Designing a minibinder against a Pieridae C2H2-type domain-containing protein

A phenylalanine on one of the target's strands marks this site, where a binder strand pairs with the target backbone while binder helices cover a neighboring surface. The target is a C2H2-type domain-containing protein from Pieridae, and the minibinder has 93 residues. Everything concluded here about binding comes from computed structures, not from measurement.

Target sequence: MIPALRRPKVLTSNNSPIKFMILTLKNGKKLVVSSDSFHSIMNIEHKYNCMVCKTEFDFDDEHKANHKKLETHKQKLTLYPHKEDFEENLIRQLDTETCYCTICGVSLSTHSLMRHLSAGVHKMELIKAKNRAYTYKPLE

Starting design: GEEEEEEEAYGRYTEVREFESNDPSEREDSRERRFIQLLAKFEATGKLSEKELEEMKELMKELQGSEEFREILAYLKQNPDFMKELREFLERQ

Predicted complex (target, then binder):
Amino acid sequence: MIPALRRPKVLTSNNSPIKFMILTLKNGKKLVVSSDSFHSIMNIEHKYNCMVCKTEFDFDDEHKANHKKLETHKQKLTLYPHKEDFEENLIRQLDTETCYCTICGVSLSTHSLMRHLSAGVHKMELIKAKNRAYTYKPLE
Amino acid sequence: GEEEEEEEAYGRYTEVREFESNDPSEREDSRERRFIQLLAKFEATGKLSEKELEEMKELMKELQGSEEFREILAYLKQNPDFMKELREFLERQ
């Protein structure tokens, strides 16, 4: 096995504090998800991908922070809102064939969505989102 | 330390707010997030590409000892059919 191991210290520099989003649904339920998941940003093959904007950019925290602030990005989030029918599961419909699950931070085919929603990974991540919301204490 | 508010998609939410974790054990670890993404894809579709499979194997080696990895494995053991399928998929090499 050739270690592609260039000393992992470089990649572990992604140990910055986690940014979260707290969301209060209209029924009063609260969820906490990562900021990247809320913004539909995935790390794919060492590049950031914004799923609502359908664009990729360098794997760099500065570029990621700047993308989240772009007005075009914010408009795209509004165009693809979390669908009410999926309630706390936080599913955006991106087109007829593609969905995004904010709970898990993954893009899925619409065909696979119901299997994903019943899956153990999704249920585990949803429990975490609820538990973080339960223990959230804003600083005063 | 003031929390920042983000006003996105108000039609679905009464409040949306960003904050940073105060828990020093809660760190942004892109490896853990990527592992979750790959697991979710495999669970939903039964497939990973060759590159994704290799990535998952590397992530499993790198994440050994992580508390989040142990939590994920403990949760997945509650689904023995999935654990068997995943183990067989990983052993195909």
């Amino acid at each position: 096995m050739i270690p592609a191991l260039r000393r992992p210290k470089v990649l572990t520099s992604n140990n910055s504090p986690i940014k979260f989003m707290i969301l209060t649904l209209k029924n009063g339920k609260k969820l906490v998800v990562s900021s990247d998941s809320f913004h539909s940003i995935m790390n794919i093959e060492h590049k950031y991908n914004c799923m609502v904007c359908k664009t990729e950019f360098d794997f760099d925290d500065e570029h990621k922070a700047n993308h989240k602030k772009l007005e075009t990005h914010k408009q795209k989030l509004t165009l693809y809102p979390h669908k009410e029918d999926f309630e706390e599961n936080l599913i955006r419909q991106l087109d007829t064939e593609t969905c995004y699950c904010t709970i898990c931070g993954v893009s899925l085919s619409t065909h696979s969505l119901m299997r994903h929603l019943s899956a153990g990974v999704h249920k585990m991540e949803l429990i975490k989102a609820k538990n973080r919301a339960y223990t959230y204490k804003p600083l005063e | 330390g003031e929390e920042e508010e983000e006003e996105e998609a108000y039609g679905r939410y009464t409040e949306v707010r960003e904050f940073e974790s105060n828990d020093p054990s809660e760190r942004e670890d892109s490896r853990e997030r990527r592992f979750i993404q790959l697991l979710a894809k495999f669970e939903a579709t039964g497939k990973l590409s060759e590159k994704e499979l290799e990535e998952m194997k590397e992530l499993m080696k790198e994440l050994q000892g992580s508390e989040e990895f142990r939590e994920i494995l403990a949760y997945l053991k509650q689904n023995p059919d999935f654990m068997k399928e995943l183990r067989e998929f990983l052993e195909r090499q």

Each round mutates the parent, the best design so far, and is judged against it.

Round 1. E15K+R17I+A44Q alters two strand residues paired with target Thr24 and Ile22, and an alanine against target His116. Binder Glu15 also forms a salt bridge with target Lys30. The variant is predicted to bind more weakly. Backbone pairing survives, but the bridge disappears and Gln44 lies against target Leu108 and Ser112. Placing lysine near lysine may contribute.

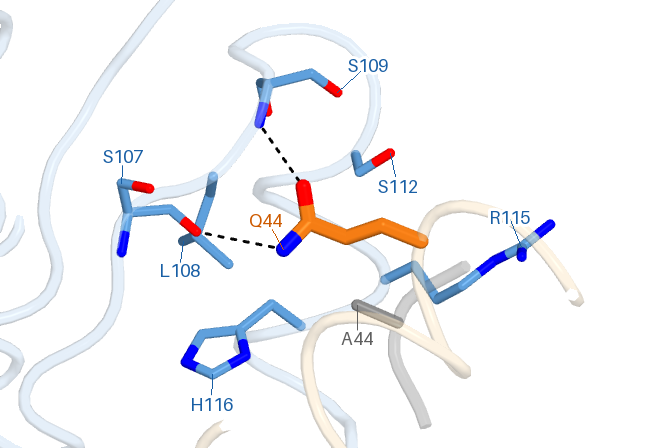
A44Q near target Leu108, Ser112 and His116, with the old side chain gray, the new one orange and target residues blue. Here and below, any dashes link polar atoms that lie close in one sampled model; the text counts only contacts that most of the models share.

Round 2. In E6Q+R27G+R34Q, binder Glu6 has no stable contact, Arg27 hydrogen-bonds to the backbone of target Asn15, and Arg34 grazes target Asn43 and Ile44. The set is computed to be strongly unfavorable, and yields no reliable pose. Glycine may loosen the loop, though either arginine could matter.

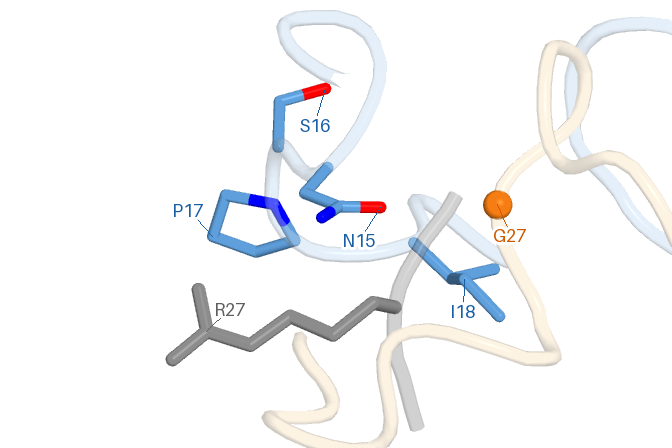
R27G, laid onto the earlier pose, near target Asn15 and Ile18.

Round 3. E6D+E8Y changes two first-helix glutamates that lack lasting target contacts. Predicted binding is essentially unchanged, so the parent stays. Binder Tyr8 reaches target Met21, Phe38 and His39, but a backbone bond from binder Glu28 to target Ser16 is lost, perhaps offsetting the added packing.

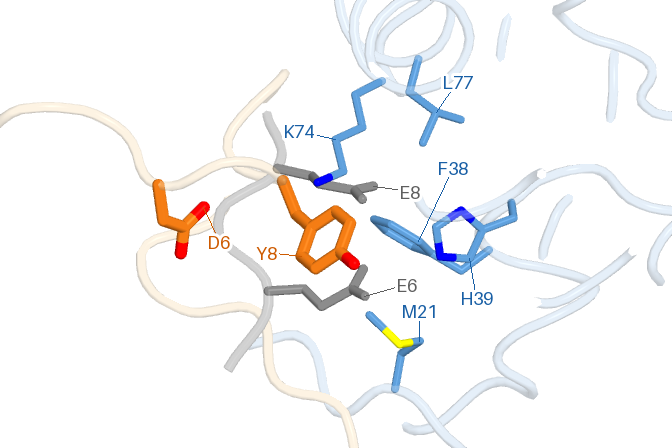
E8Y and E6D with target Met21, Phe38 and His39.

Round 4. E3S+E6F also replaces glutamates that do not engage the target. The pair is computed to be neutral and is not kept. Neither new residue finds a partner, which suggests that these positions lie outside the interface.

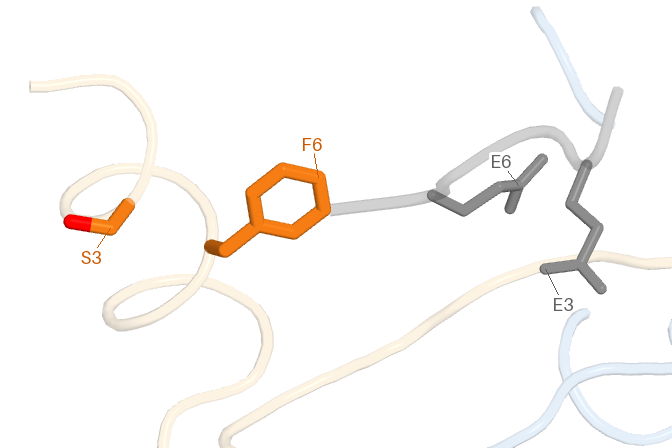
E3S and E6F, with the old binder laid onto the new pose and no target residue close enough to draw.

Round 5. S21I+R27H+Y75F affects binder Ser21, paired with the backbone of target Ile18; Arg27, bonded to target Asn15; and Tyr75, resting on target Gly120, Lys123 and Met124. Weaker binding is predicted. The pose shifts, Ile21 and His27 lack their predecessors' hydrogen bonds, and Phe75 leaves Lys123. New packing of Ile21 on target Tyr136 apparently cannot compensate.

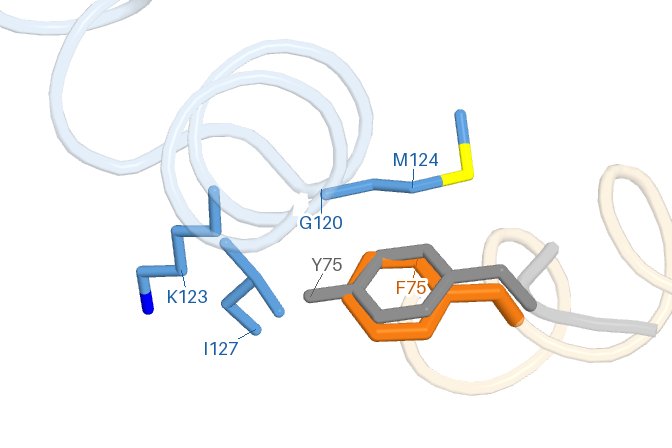
Y75F beside target Gly120, Lys123 and Met124.

Round 6. E3W+V16N+E43W replaces the uninvolved binder Glu3; Val16, which lies on target Leu23 and Phe38; and Glu43, which hydrogen-bonds to target Arg115, Gly120 and Val121. These mutations are computed to be unfavorable, and the pose becomes uncertain. Asparagine probably suits the hydrophobic patch poorly, and tryptophan cannot accept hydrogen bonds as a carboxylate does.

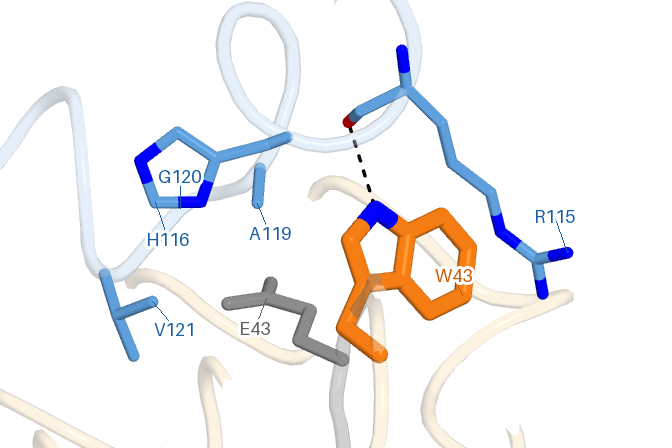
E43W near target Arg115, Gly120 and Val121.

Round 7. T14A+E26F+E71P changes binder Thr14, paired with target Thr24 and touching Lys26; Glu26, bridged to target Arg132; and Glu71, which has no steady partner. The variant is predicted to bind much more tightly and becomes the parent. Binder Phe26 nestles among target Phe20, Val32, Arg132 and Tyr136, while binder Glu28 takes over the salt bridge. Ala14 retains the pairing, and Pro71 stays clear. Burying a ring in this largely hydrophobic pocket is the likeliest explanation, although it is not tested alone.

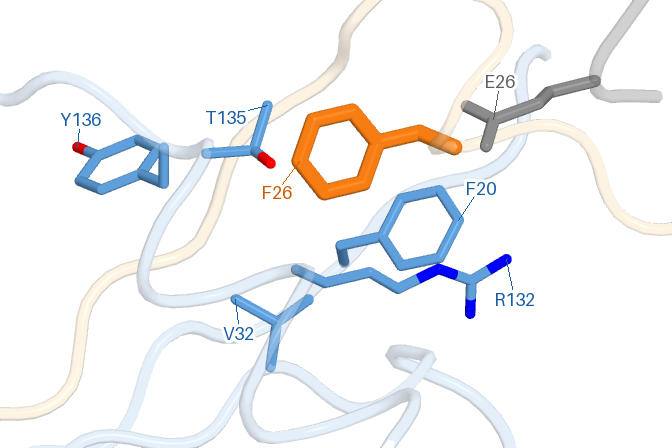
E26F among target Phe20, Val32, Arg132 and Tyr136, with the old binder laid onto the new pose.

Round 8. R34L+K41V+E43V removes binder Arg34 and Lys41, which only brush the target near Asn43 and Leu108, and Glu43 with its hydrogen bonds. The combination is computed to be unfavorable. All three replacements make only marginal contact. As in round 6, losing the bonds to the target's Gly120 and Val121 backbone is a plausible cost.

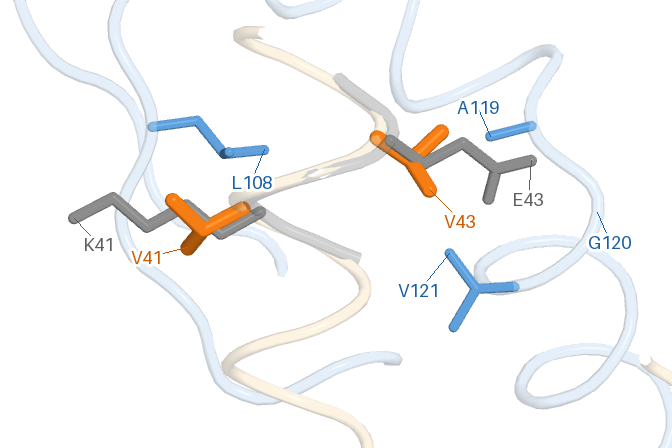
E43V and K41V with target Leu108, Gly120 and Val121.

Round 9. In E20Q+K41I+K47S, binder Glu20 lies against target Pro17 and Lys19, Lys41 skims target Leu108, and Lys47 has no lasting contact. Tighter binding is predicted, and all three mutations carry forward. The new residues touch much what the old ones did, and binder Glu28 gains packing on target Ile18. The contacts do not clearly explain the gain.

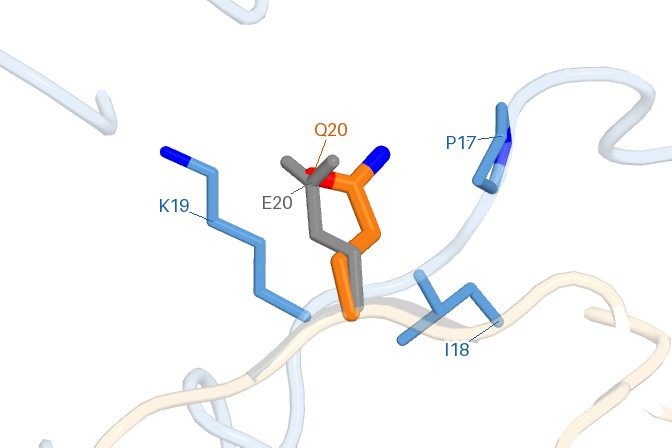
E20Q beside target Pro17 and Lys19.

Round 10. E8Y+S30T+K61Q changes binder Glu8 and Lys61, both without stable contacts, and Ser30, which grazes target Thr12 and Ser13. The computed effect is negligible, and the parent stands. Tyr8 again reaches target Met21 and His39 without benefit, suggesting that a ring adds little here.

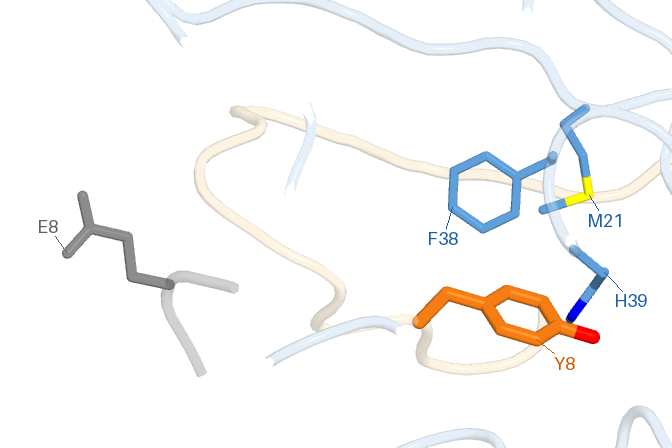
E8Y near target Met21, Phe38 and His39, with the old binder laid onto the new pose.

Round 11. F19V+R33G+L39I alters binder Phe19, which sits among target Phe20, Met21, Ile22, Val32 and Tyr136, and Leu39, which skims target Val121. It also removes binder Arg33, bonded to target Ser37, Ile103, Cys104 and Glu125. The variant is predicted to bind far more weakly, with no dependable pose. Stripping both an aromatic anchor and a polar network probably leaves too little to orient the binder.

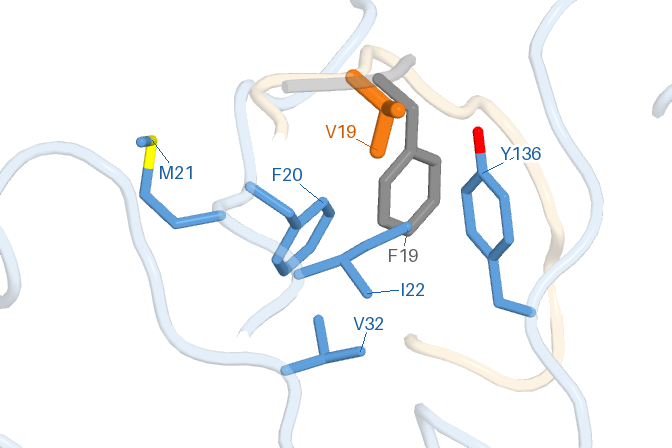
F19V among target Phe20, Ile22, Val32 and Tyr136.

Round 12. R17W+F19V+I36Y changes binder Phe19 again, with Arg17, paired to target Ile22, and Ile36, lying on target Glu125. The result is computed to be unfavorable. In a shifted pose, Trp17 packs against Ile22 and Tyr36 against target Val121 and Met124, but Val19 retains only target Phe20. Valine seems too small to replace the ring.

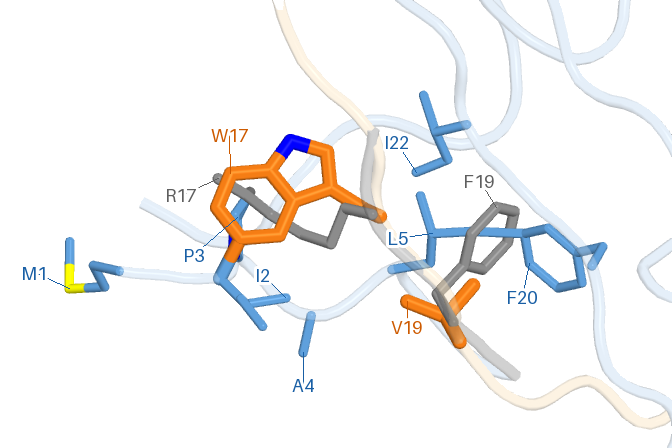
F19V and R17W with target Phe20 and Ile22.

Round 13. E15L+R33Y+E58D replaces binder Glu15, now bonded only through its backbone to target Thr24; Arg33, with its polar network; and the unengaged Glu58. This design is predicted to bind more weakly. The pose moves, and Tyr33 keeps only the bond to target Ser37. Like glycine, tyrosine lacks the charge to pair with target Glu125, which may explain the loss.

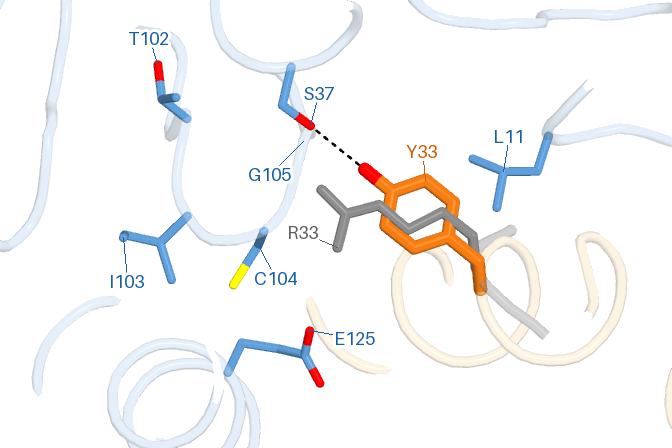
R33Y near target Ser37, Cys104 and Glu125.

Round 14. S25E+A40K mutates binder Ser25, whose backbone bonds to target Arg132, and Ala40, which touches target Val121. The pair is computed to be favorable and enters the parent. The pose shifts, and binder Glu25 keeps its backbone bond while adding packing on Arg132 and target Thr135. Binder Lys40 bonds to the backbone of target Cys104 and bridges to target Glu125, as binder Arg33 moves to target Ile18. The long, positive lysine appears to suit these oxygen acceptors, though either mutation may contribute.

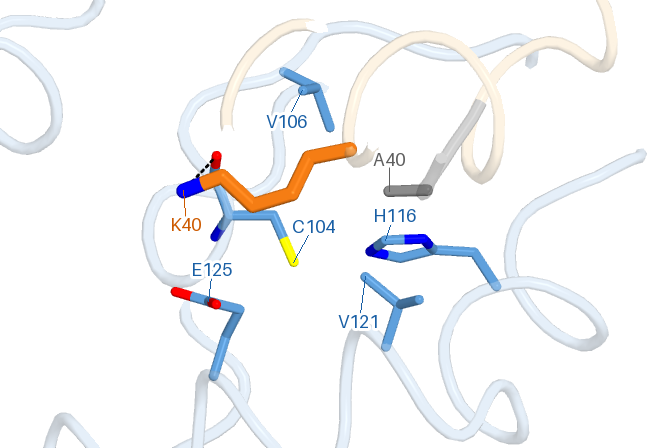
A40K with target Cys104, Val121 and Glu125.

Round 15. Y10L+A14V+K61R changes binder Tyr10, resting on target Phe38; Ala14, paired with target Thr24; and the contact-free Lys61. Predicted binding holds level, and none is retained. Leu10 loses Phe38 while Val14 gains target Lys26, so small effects may cancel.

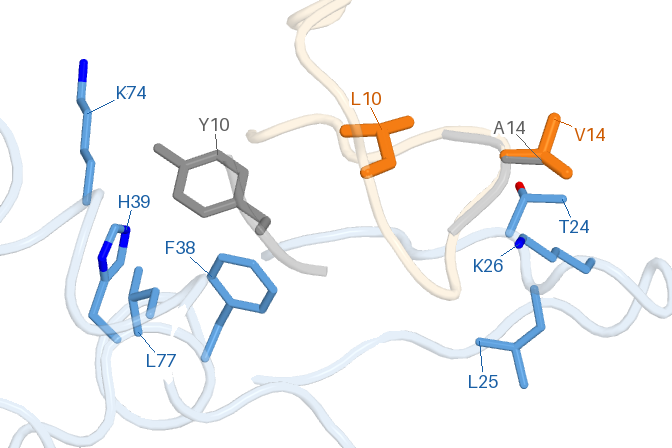
A14V and Y10L with target Thr24, Lys26 and Phe38.

Round 16. Y10E+R12M+Q78A replaces binder Tyr10 again, along with Arg12, bridged to target Glu84, and Gln78, lying on target Met124. The set is computed to be neutral, leaving the parent in place. Glu10 and Ala78 scarcely reach the target, but Met12 spreads over target Leu25, His82, Glu84 and Glu87 and pairs with the Lys26 backbone. This may balance the lost bridge.

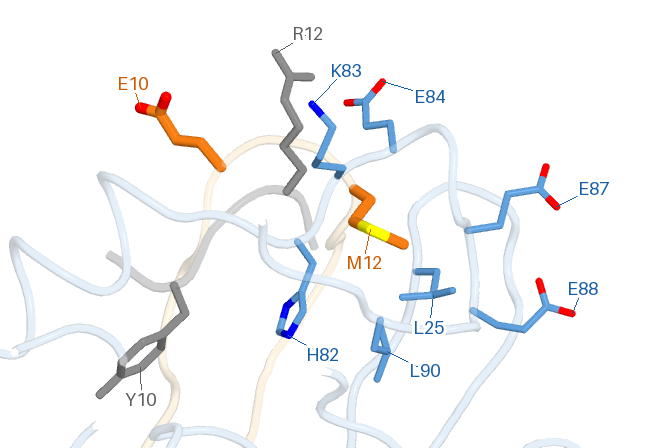
R12M and Y10E with target Leu25, His82 and Glu84.

Round 17. K51L+E62Q+E68Q removes the bridge from binder Lys51 to target Glu45 and neutralizes two glutamates without steady partners. No appreciable change in binding is predicted, and the parent remains. Leu51 lies against Glu45 and target His46, so packing can apparently substitute for this charge pair.

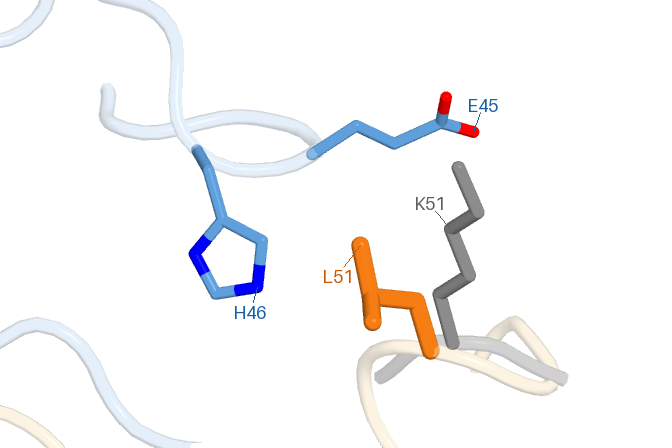
K51L beside target Glu45 and His46.

Round 18. R12I+R34M+E55L changes binder Arg12, bridged to target Glu84; Arg34, bonded to the backbone of target Asn43; and the unengaged Glu55. The variant is predicted to bind more weakly. The pose shifts, and Ile12 makes most of the contacts Met12 made, whereas Met34 loses the target. Every variant lacking Arg34 fares worse, which implicates it without isolating it.

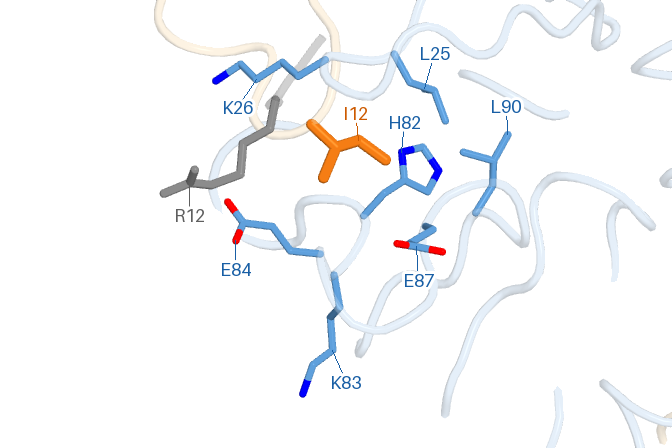
R12I near target Leu25, Lys26, His82 and Glu84.

The best design comes from round 14 and carries T14A+E20Q+S25E+E26F+A40K+K41I+K47S+E71P. It is predicted to bind much more tightly than the starting design, with a confidently modelled interface.

Final design: GEEEEEEEAYGRYAEVREFQSNDPEFREDSRERRFIQLLKIFEATGSLSEKELEEMKELMKELQGSEEFRPILAYLKQNPDFMKELREFLERQ

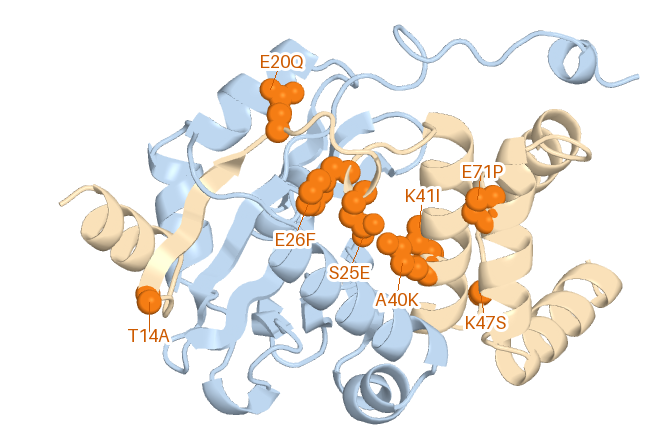
The final complex, with the target pale blue, the binder pale orange and side chains that differ from the start as orange spheres.

The predictions favor a binder strand paired with target Phe20, Ile22 and Thr24, with aromatic rings at binder positions 19 and 26 against target Phe20 and Tyr136. A hydrophobic residue at binder position 16 suits target Leu23 and Phe38. Around this core they favor complementary polar groups: binder Glu28 toward target Lys128 and Arg132, Lys40 toward target Cys104 and Glu125, Glu43 toward target Arg115 and His116, and Arg34 toward the backbone of target Asn43.

Binder positions 6, 8, 10 and 61 appear tolerant, and extra packing from position 8 brings no predicted benefit. The predictions argue against shrinking binder Phe19, replacing Glu43 with a hydrophobic residue, or removing Arg27, Arg33 or Arg34. Because the mutations come in groups, each of these preferences remains an inference.